Biochemist: The target is a putative zinc-finger domain-containing protein from Mycobacteriales, and the binder is an antibody Fv. What chemical problem does the site pose?

Structural biologist: It is a mostly helical surface of mixed character. Y13, L14, L30 and L40 offer greasy contact, but acidic E27, E32, E41 and E44 sit among them, with R23 as the one basic residue. A binder has to bury nonpolar surface while satisfying those charges. Bear in mind that every structure here is a model, and every binding outcome is a prediction scored from such models, not a measurement.

Biochemist: Here are the sequences; residues are numbered sequentially along each chain.
Target: MDCQDLVELVTAYLEDDMDPDARARFETHLGECSGCATYLEQIEQTVHTLGALPPEELDPALRDRLLDAFREWR
Starting Fv, heavy chain then light chain: VH: QVQLQESGPGLVAPSQSLSITCTVSGFSIRYYFINWVRQPPGKGLEWLGMIIGEGVTYYNSALKSRLSISKDNSKSQVFLKMNSLHTDDTARYYCARTSNGALAYWGQGTTLTVSS VL: DIVLTQSPASLSASVGETVTITCRASGNIDNKLAWYQQKQGKSPQLLVYYADNLEDGVPSRFSGSGSGTQYSLKINSLQPDDFGSYYCQHHGGNSVTFGGGTKLEIK

A model of the two together, with the target as the first chain:
């Protein structure tokens, strides 16, 4: 598994939508690449921050795009 | 900012169980392996096991029958339990975070003495 | 299943000398090897990861090299602060293995 493969699987990992073998390969890659682990942390932090904000506190176009990603991801 | 800190009982009798806690700050323990490593006095480093994600664990095969690693992601804590202690289990116990296949961040370690 | 054999087990050298410590793996580890320094009473500190990548903040007089089953840590212009123990380490995806260590003493 390379970094591009991991990026495409992030949503499935965060939603616990992976079989055990795929999850193990994903997590092995997290141990081998600190950049990918940091990326996952940044995504989770962004989703958490958006979930804590009222929708109207952001630029409306950005808010709508992020809320769509948030709804799909959470 | 990345910090790990071990806490444990210090002194334990043989045949008893050890419980050590690793408390971390500055990162999410969900996305990084947290390792347990021990070092007997005057000896080398021995890897015990590691944990990631929602609780996926890997163990040193020679010790796995006596080891249990668990964690609480919400409290940023990782736990080491070891049963049936021997005097040979006397060591400094560390927790450490994996980064790029290496253990880049270590706690200060906590000493366990197993003595009657 | 990988066993790491470090040599020498101990080494004495003077300040300003260049020293080399070796680590041999029982099978090909594809550069998945790290080096650590441990000073007495302190936690280990990462020096090199993936055989030849210097960790941020480590002096450039430290360098790692090797491939396959043979790896080395080189310390140029040895400083008094460099004495202590050195360990190699392999990460096998689901396991971690340490070498036996090398004790470096300053004459």
């Amino acid at each position: 598994m390379d970094c591009q493969d991991l990026v495409e699987l992030v949503t499935a990992y965060l939603e616990d939508d992976m079989d055990p073998d795929a999850r193990a390969r994903f997590e092995t890659h997290l141990g081998e690449c600190s950049g990918c682990a940091t990326y996952l942390e940044q995504i989770e932090q962004t989703v958490h921050t958006l979930g804590a904000l009222p929708p109207e506190e952001l630029d409306p176009a950005l808010r709508d795009r992020l809320l769509d990603a948030f709804r799909e991801w959470r | 900012q990345v910090q790990l800190q071990e806490s444990g009982p210090g002194l334990v009798a043989p045949s008893q169980s050890l419980s050590i806690t690793c408390t971390v700050s500055g990162f999410s323990i969900r996305y990084y392996f947290i390792n347990w490593v021990r070092q007997p006095p005057g000896k080398g480093l021995e890897w015990l096991g590691m944990i990631i994600g929602e609780g996926v664990t890997y163990y040193n095969s020679a010790l796995k029958s006596r080891l249990s690693i668990s964690k609480d992601n919400s409290k940023s804590q990782v736990f080491l339990k070891m049963n049936s202690l021997h005097t040979d289990d006397t060591a400094r116990y560390y927790c450490a975070r994996t980064s790029n296949g290496a253990l880049a961040y270590w706690g200060q370690g906590t000493t366990l003495t197993v003595s009657s | 299943d990988i066993v790491l054999t470090q040599s020498p087990a101990s080494l004495s050298a003077s300040v300003g000398e260049t020293v080399t410590i070796t680590c041999r793996a029982s099978g090909n580890i594809d550069n998945k090897l790290a080096w650590y320094q441990q000073k007495q009473g302190k936690s280990p500190q990462l020096l090199v990861y993936y055989a030849d990548n210097l960790e941020d903040g480590v002096p450039s007089r430290f360098s790692g090299s090797g491939s396959g089953t043979q790896y080395s840590l080189k310390i140029n212009s040895l400083q008094p602060d460099d004495f202590g123990s050195y360990y190699c380490q392999h990460h096998g995806g689901n396991s971690v293995t340490f070498g036996g260590g090398t004790k470096l003493e300053i004459k």
Take a first variant, with heavy-chain Y to A at position 32 (CDR-H1) and light-chain Y to D at position 50 (CDR-L2). Is the complex with the target more or less stable?

Structural biologist: Much less stable, by prediction. Heavy-chain Y32 lies against target A37 and E41 and hydrogen-bonds to T38 and E41, while light-chain Y50 hydrogen-bonds to the backbone of E32. With both replaced, the model finds no reliable pose. Alanine is too small and nonpolar to replace the tyrosine's contacts, and D50 probably brings negative charge towards E32. The two effects can't be separated, and the working design stays as it is.

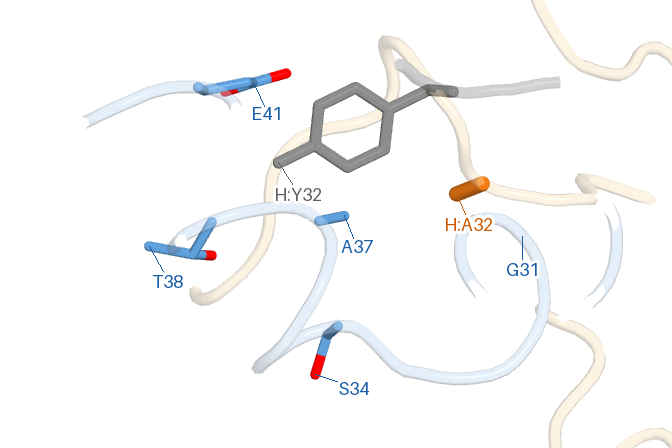
Heavy-chain Y to A at position 32, with the old side chain in gray, the new one in orange and target residues including A37, T38 and E41 in blue. Only one of the repeated predictions is pictured each time, with dashes for its possible hydrogen bonds; the discussion ignores those that don't recur across predictions.

Biochemist: What happens to affinity for the target when heavy-chain I becomes G at position 52, in CDR-H2?

Structural biologist: Predicted affinity falls sharply. I52 rests against target E27 and L30; glycine has no side chain to do that, and the modelled pose is no longer dependable. This is a lone substitution, so the loss belongs to position 52, most likely through the missing nonpolar contact. The variant is dropped.

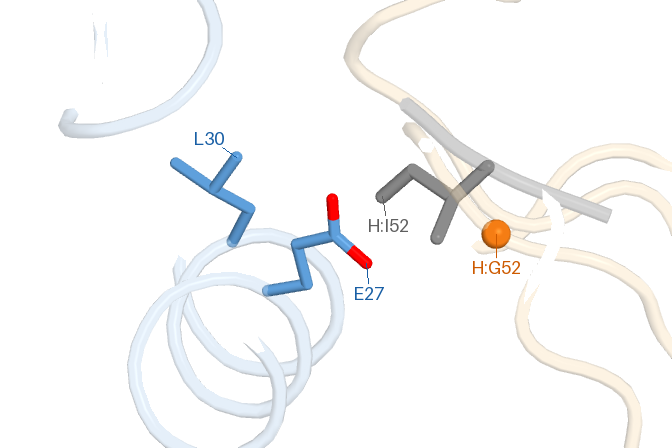
Heavy-chain I to G at position 52, shown with target E27 and L30.

Biochemist: After heavy-chain Y to D at position 32 and F to H at position 33, both in CDR-H1, how well does the binder bind?

Structural biologist: Probably far less well than before, on the model's evidence. Y32 has the contacts with A37, T38 and E41 already described, and F33 covers target E27 and G31. The variant gives no trustworthy pose. D32 would put a negative charge near E41, and histidine is more polar than phenylalanine; either could contribute. The working design is unchanged.

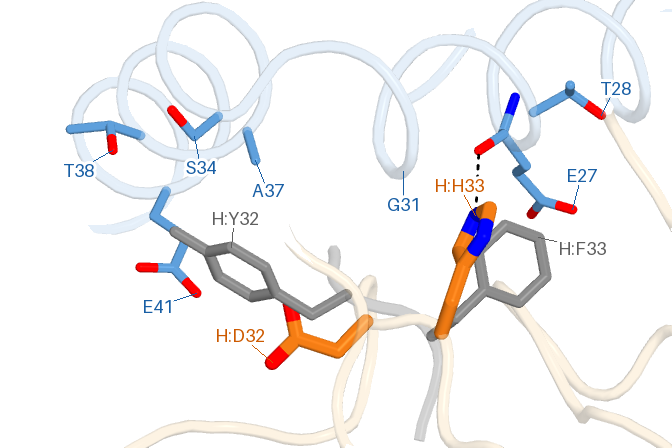
Heavy-chain Y to D at position 32 and F to H at position 33, shown with target residues including E27, G31, A37 and E41.

Biochemist: Next, three heavy-chain substitutions: F to A at position 33, and in CDR-H3, T to E at 98 and G to P at 101. Does this binder attach to the target better than before?

Structural biologist: No, the prediction is that it attaches much less well. F33 covers E27 and G31, T98 sits against G31, and G101 shares a backbone-to-backbone hydrogen bond with G31. None of this survives in a pose worth trusting. Proline has less capacity for backbone hydrogen bonding, which may matter at 101, but the three changes can't be told apart. The variant is set aside.

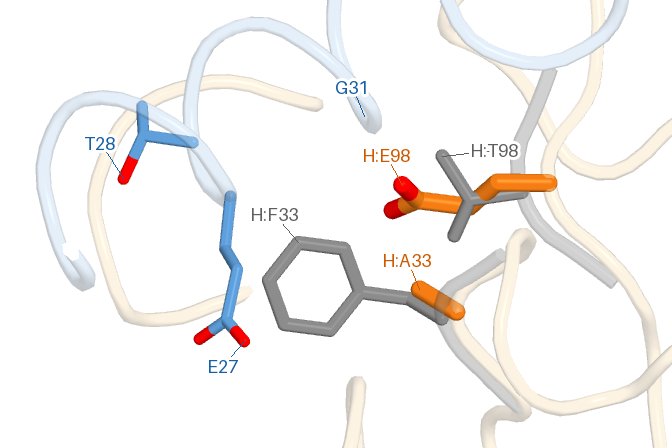
Heavy-chain F to A at position 33 and T to E at position 98, laid onto the earlier design's pose with target E27, T28 and G31.

Biochemist: How does heavy-chain V to D at position 56, in CDR-H2, rank against the working design?

Structural biologist: Above it, by prediction. V56 only grazes target E27. D56 forms a salt bridge with R23 and also rests against E27, despite the like charge there. The bridge probably outweighs that repulsion, and since nothing else changes, the gain belongs to this substitution. D56 joins the working design.

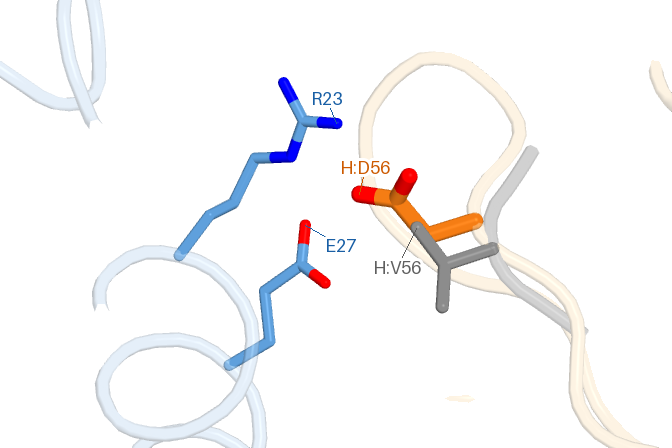
Heavy-chain V to D at position 56, shown with target R23 and E27.

Biochemist: Now heavy-chain G to R at position 55 (CDR-H2) with G to S at position 101 (CDR-H3). Is the complex more or less stable?

Structural biologist: More stable, the model predicts. Yet the contacts hardly move: position 55 has no lasting target contact before or after, and S101 keeps the backbone-to-backbone hydrogen bond with G31. They don't explain the gain or show which substitution brings it. Serine is at least small enough to be accommodated. Both carry forward.

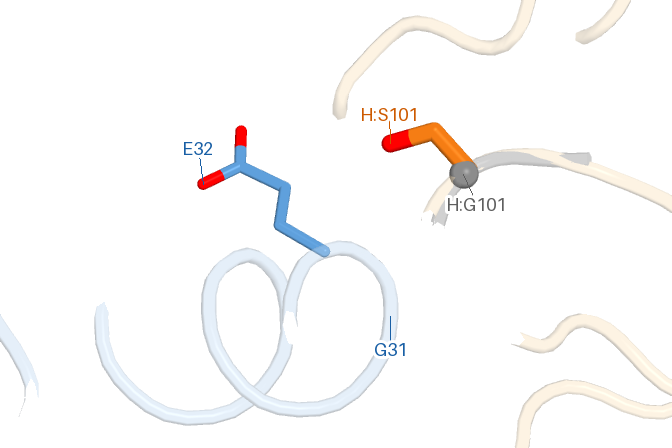
Heavy-chain G to S at position 101, shown with target G31 and E32.

Biochemist: What happens to affinity when heavy-chain D goes to A at position 56 and T to I at position 98, with light-chain G to L at position 93, in CDR-L3?

Structural biologist: Predicted affinity falls a long way. A56 loses the salt bridge with R23 and merely brushes E27. I98 still sits against G31, and L93 makes fuller contact with target T28 than glycine does. The lost charge pairing is a plausible contributor, but the combination leaves the blame shared. D56, T98 and G93 stay.

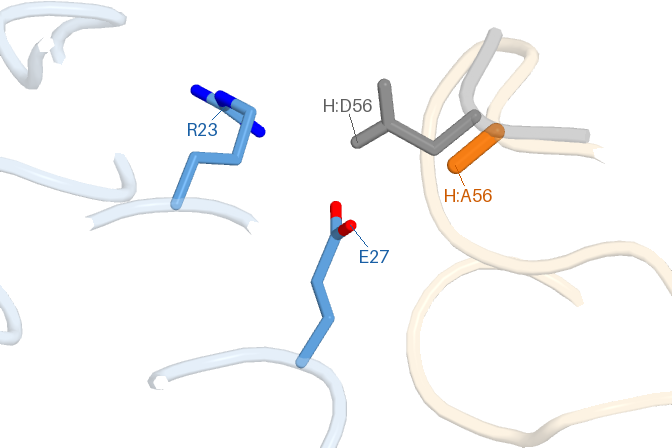
Heavy-chain D to A at position 56, shown with target R23 and E27.

Biochemist: After heavy-chain Y to F at position 31 (CDR-H1) and S to G at position 99 (CDR-H3), how well does the binder bind?

Structural biologist: Probably about as well as before, according to the prediction. F31 gives up the tyrosine's hydrogen bond to E44 but keeps its contacts with Y13, L14, L40, E41 and E44. Position 99 stays at the fringe, near G31 and S34. R30 now hydrogen-bonds to the backbone of L14, and N100 gains a backbone hydrogen bond to S34, which may offset the loss. With no clear advantage, the variant isn't adopted.

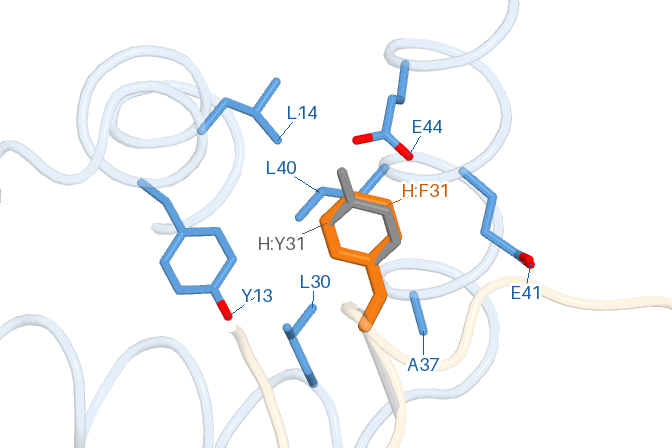
Heavy-chain Y to F at position 31, shown with target residues including Y13, L14, L40, E41 and E44.

Biochemist: Consider Y to F at heavy-chain position 31 again, this time with S to N at 28 (CDR-H1) and A to D at 104 (CDR-H3). Does it attach better than before?

Structural biologist: Yes, it is predicted to attach better. F31 again keeps the aromatic contacts without the hydrogen bond to E44. N28 preserves the backbone hydrogen bond to E41 and the contact with it, and position 104 has no stable target contact either way. R30 now reaches L14, touching it and hydrogen-bonding to its backbone. That may help, but the contacts don't assign the gain to any one substitution. All three enter the working design.

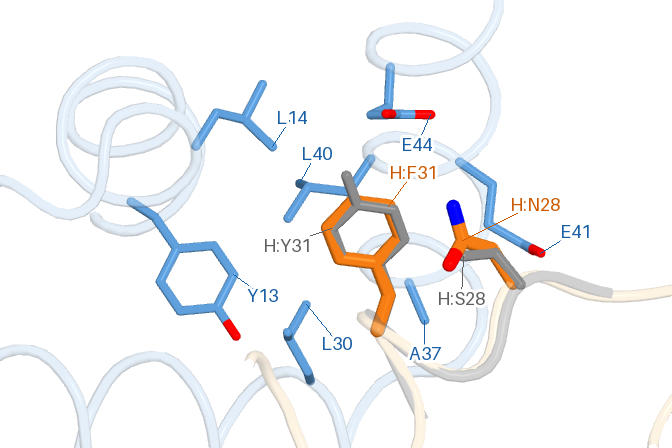
Heavy-chain S to N at position 28 and Y to F at position 31, shown with target residues including Y13, L14, E41 and E44.

Biochemist: How should heavy-chain I to V at position 52 plus S to T at position 101 be ranked?

Structural biologist: Below the working design, by prediction. V52 keeps its contact with E27 but loses L30, as might be expected of a smaller side chain. T101 retains the backbone pairing with G31 and adds contact with E32, and N28 gains a hydrogen bond to E44. Those additions don't rescue the ranking, though the two substitutions can't be judged separately. I52 and S101 remain.

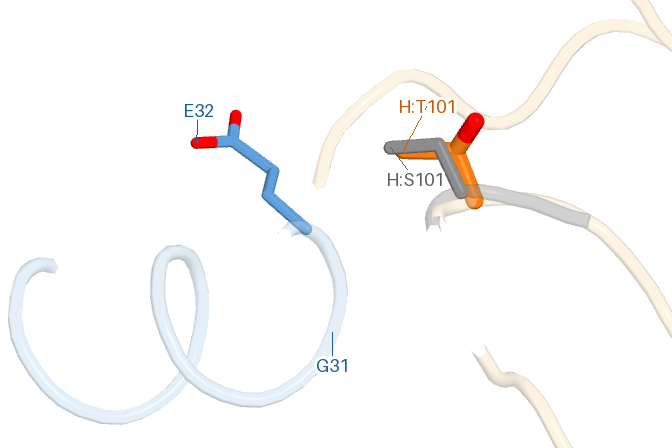
Heavy-chain S to T at position 101, shown with target G31 and E32.

Biochemist: Suppose heavy-chain Y becomes L at position 32 and F at position 58 (CDR-H2), while light-chain Y becomes V at position 50. More or less stable?

Structural biologist: Less stable, as modelled. L32 still touches A37 but loses both the contact and the hydrogen bond with E41. V50 loses the hydrogen bond to the backbone of E32, and F58 loses a marginal contact with A24 and E27. N28 exchanges its backbone hydrogen bond to E41 for one to E44. Fewer polar partners for the acidic surface is a reasonable explanation, shared among the changes. The variant is not kept.

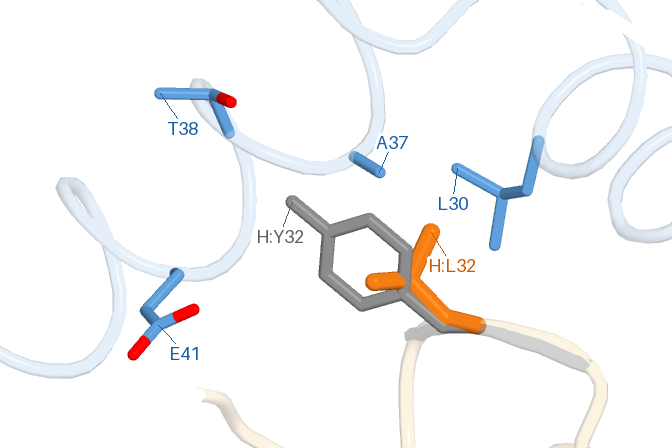
Heavy-chain Y to L at position 32, shown with target L30, A37, T38 and E41.

Biochemist: What happens to affinity with heavy-chain R to L at position 30 and Y to A at position 32, both in CDR-H1?

Structural biologist: It drops severely in the prediction, with no believable pose. R30 hydrogen-bonds to the backbone of L14 and rests against that residue; Y32 touches A37 and E41 and hydrogen-bonds to E41. Leucine can't make the arginine's hydrogen bond, and alanine can't make the tyrosine's. Either loss could matter, so neither takes the whole blame. Both original residues stay.

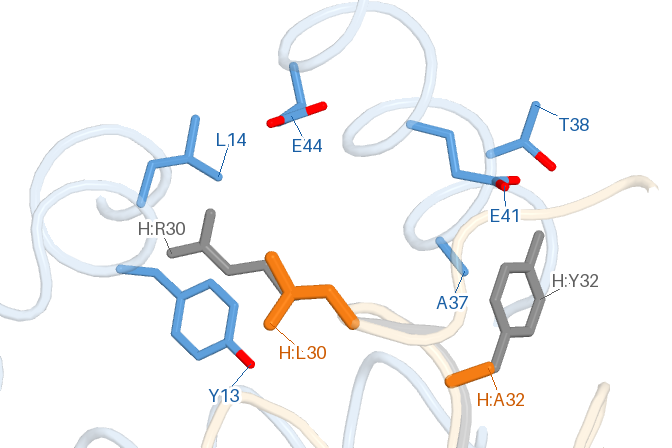
Heavy-chain R to L at position 30 and Y to A at position 32, laid onto the earlier design's pose with target residues including L14, A37 and E41.

Biochemist: After heavy-chain F to Y at position 31, D to V at 56 and S to R at 101, how well does it bind?

Structural biologist: Probably much less well than before; the computed interface isn't reliable. F31's aromatic contacts, D56's salt bridge with R23 and S101's backbone pairing with G31 are all in doubt. Y31 and V56 are each present in earlier working designs, so neither is inherently incompatible with the site. R101 is the new element, and its bulk and charge may be a poor fit, but the combination doesn't prove it. The working design holds.

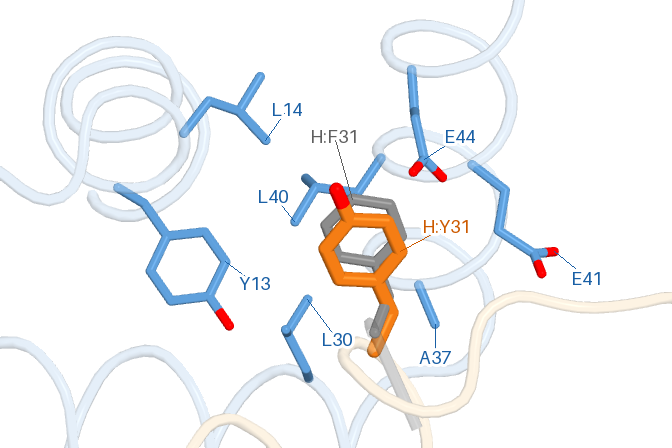
Heavy-chain F to Y at position 31, shown with target residues including Y13, L14, L40, E41 and E44.

Biochemist: And heavy-chain G to I at position 53 (CDR-H2) with S to A at position 101: does it attach better?

Structural biologist: No, it is expected to attach less well. G53 lies only at the edge of Y13 and E27; I53 makes real contact with R23 and E27. A101 keeps the backbone bond with G31, and N28 gains a hydrogen bond to E44. But R30 loses its contact with L14, F31 with Y13, and F33 with G31. The added bulk at 53 may disturb those neighbors, though A101 is changed too. Neither is carried forward.

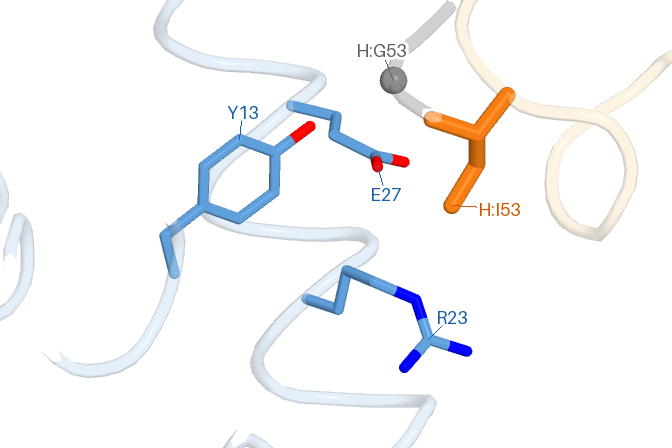
Heavy-chain G to I at position 53, shown with target Y13, R23 and E27.

Biochemist: How does heavy-chain I to R at position 52, on its own, rank?

Structural biologist: Far below the working design, by prediction. R52 hydrogen-bonds to T28 and to the backbone of A24, and keeps contact with E27. It loses L30, however, and D56 loses its contact with E27. As the only substitution, it carries the result: a charged side chain is probably a poor substitute for isoleucine beside L30, even with new polar contacts. I52 stays.

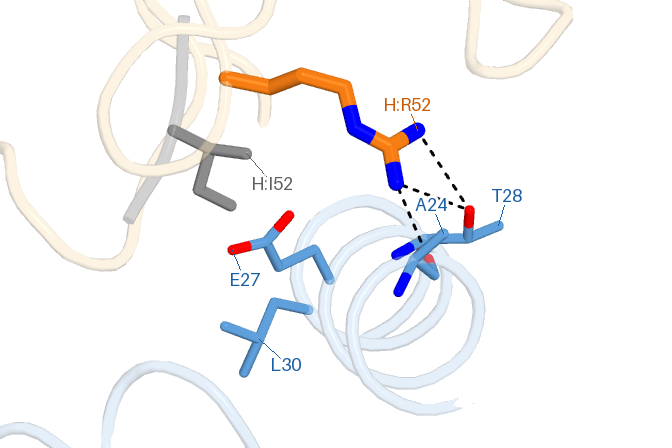
Heavy-chain I to R at position 52, shown with target A24, E27, T28 and L30.

Biochemist: Now heavy-chain Y to R at position 32 and G to W at position 53. Is the complex more or less stable?

Structural biologist: Less stable, the model predicts, despite a richer set of contacts. R32 forms a salt bridge with E41, hydrogen-bonds to T38 and to S34's side chain and backbone, and still touches A37. W53 covers Y13 and L14. N28, Y58 and S99 gain hydrogen bonds to E44, E27 and S34 respectively. Against that, R30 loses both its interactions with L14, and N100 loses a hydrogen bond to S34. The contacts alone don't settle why the balance is unfavorable. The variant is dropped.

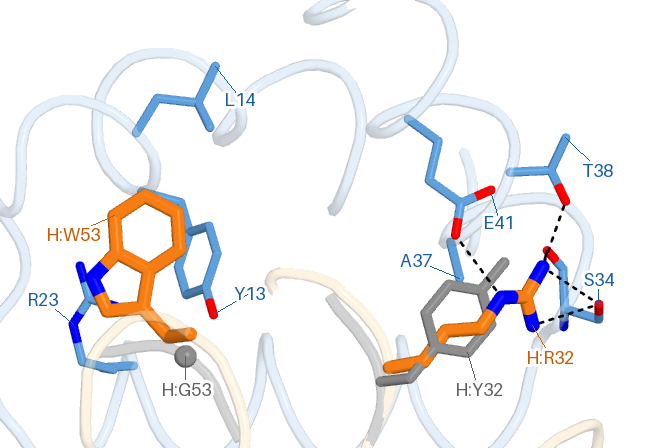
Heavy-chain Y to R at position 32 and G to W at position 53, shown with target residues including Y13, L14, S34 and E41.

Biochemist: What happens to affinity when heavy-chain F goes to R at position 27 and F to W at position 31, both in CDR-H1?

Structural biologist: Predicted affinity falls heavily, and the pose can't be trusted. F27 is only peripheral to E41, whereas F31 sits among Y13, L14, L40, E41 and E44. Tryptophan is aromatic but larger, so it may not fit where phenylalanine does; R27 could equally be at fault. Both phenylalanines stay.

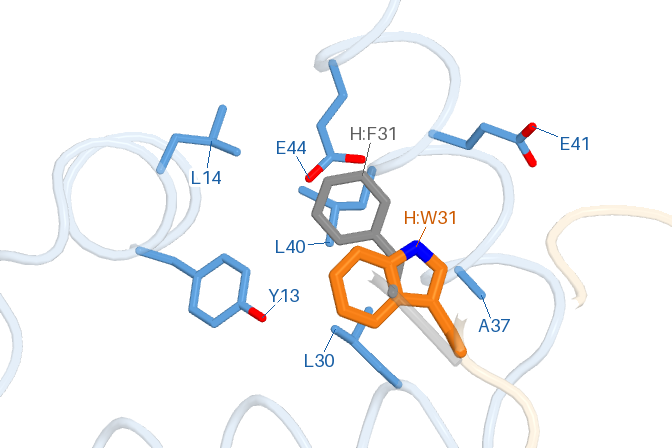
Heavy-chain F to W at position 31, shown with target residues including Y13, L14, L40, E41 and E44.

Biochemist: After heavy-chain F to K at position 33 and light-chain G to Q at position 93, how well does the binder bind?

Structural biologist: Probably less well than before, by the same kind of prediction. K33 gives up F33's contact with G31 and hovers at the margin of E27 and T28. Q93 does make contact with T28, and R30 gains a hydrogen bond to the backbone of Y13. Losing the aromatic surface at 33 is a likely cost, though Q93 isn't excluded. The working design stands.

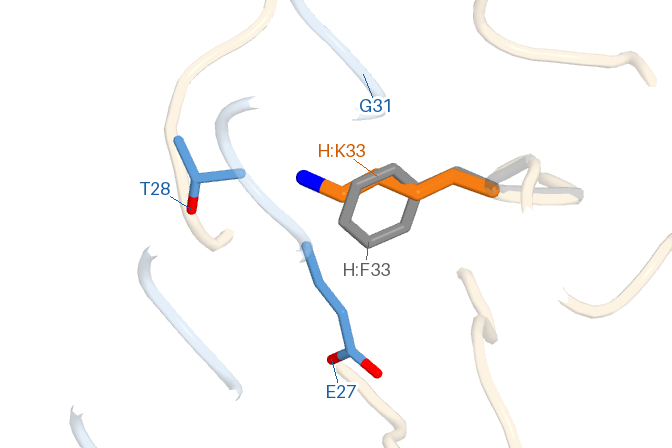
Heavy-chain F to K at position 33, shown with target E27, T28 and G31.

Biochemist: Which design is best overall, then?

Structural biologist: The one adopted with N28, F31 and D104. Relative to the start, its heavy chain carries S28N, Y31F, G55R, V56D, G101S and A104D; its light chain is unchanged. It is predicted to bind far better than the starting design, though whether it really binds is unknown.
Best design, heavy chain then light chain: VH: QVQLQESGPGLVAPSQSLSITCTVSGFNIRFYFINWVRQPPGKGLEWLGMIIGERDTYYNSALKSRLSISKDNSKSQVFLKMNSLHTDDTARYYCARTSNSALDYWGQGTTLTVSS VL: DIVLTQSPASLSASVGETVTITCRASGNIDNKLAWYQQKQGKSPQLLVYYADNLEDGVPSRFSGSGSGTQYSLKINSLQPDDFGSYYCQHHGGNSVTFGGGTKLEIK

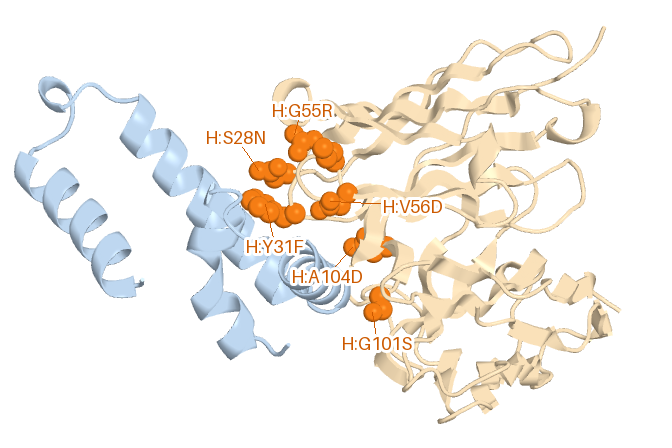
The whole final complex, with the target in pale blue, the binder in pale orange and the side chains that differ from the start as orange spheres.

Biochemist: So what does this target want from a binder?

Structural biologist: The predictions favor a heavy chain that joins nonpolar contact to well-placed polar groups. The clearest evidence is at two positions. At 52, isoleucine suits E27 and L30: glycine and arginine each fail alone, and valine ranks lower in company. At 56, aspartate reaches R23 and helps on its own.

The rest of the advice is more tentative, because the substitutions come in combinations. At 31, keep a phenylalanine or tyrosine; tryptophan appears only in a failed pair. At 32, keep tyrosine, since variants with alanine, aspartate, leucine or arginine all rank lower. At 33, phenylalanine is favored over histidine, alanine or lysine. Arginine at 30 looks worth keeping for L14. At 101, glycine and serine both serve the backbone bond with G31, while variants with proline, arginine, threonine or alanine lose ground. Glycine at 53 also looks safer than isoleucine or tryptophan.

On the light chain, Y50 hydrogen-bonds to the backbone of E32, and both variants that replace it do worse. K32 forms a salt bridge with E32, and heavy-chain N100 hydrogen-bonds to G31 and S34; neither is ever varied, so their importance is inferred from contacts alone. The benefits of N28, R55 and D104 remain unexplained.

What to avoid is losing nonpolar surface near L30, placing negative charge by the glutamates without a partner such as R23, and counting contacts as if each new one were a gain. Several variants here add contacts and are still predicted to bind less well.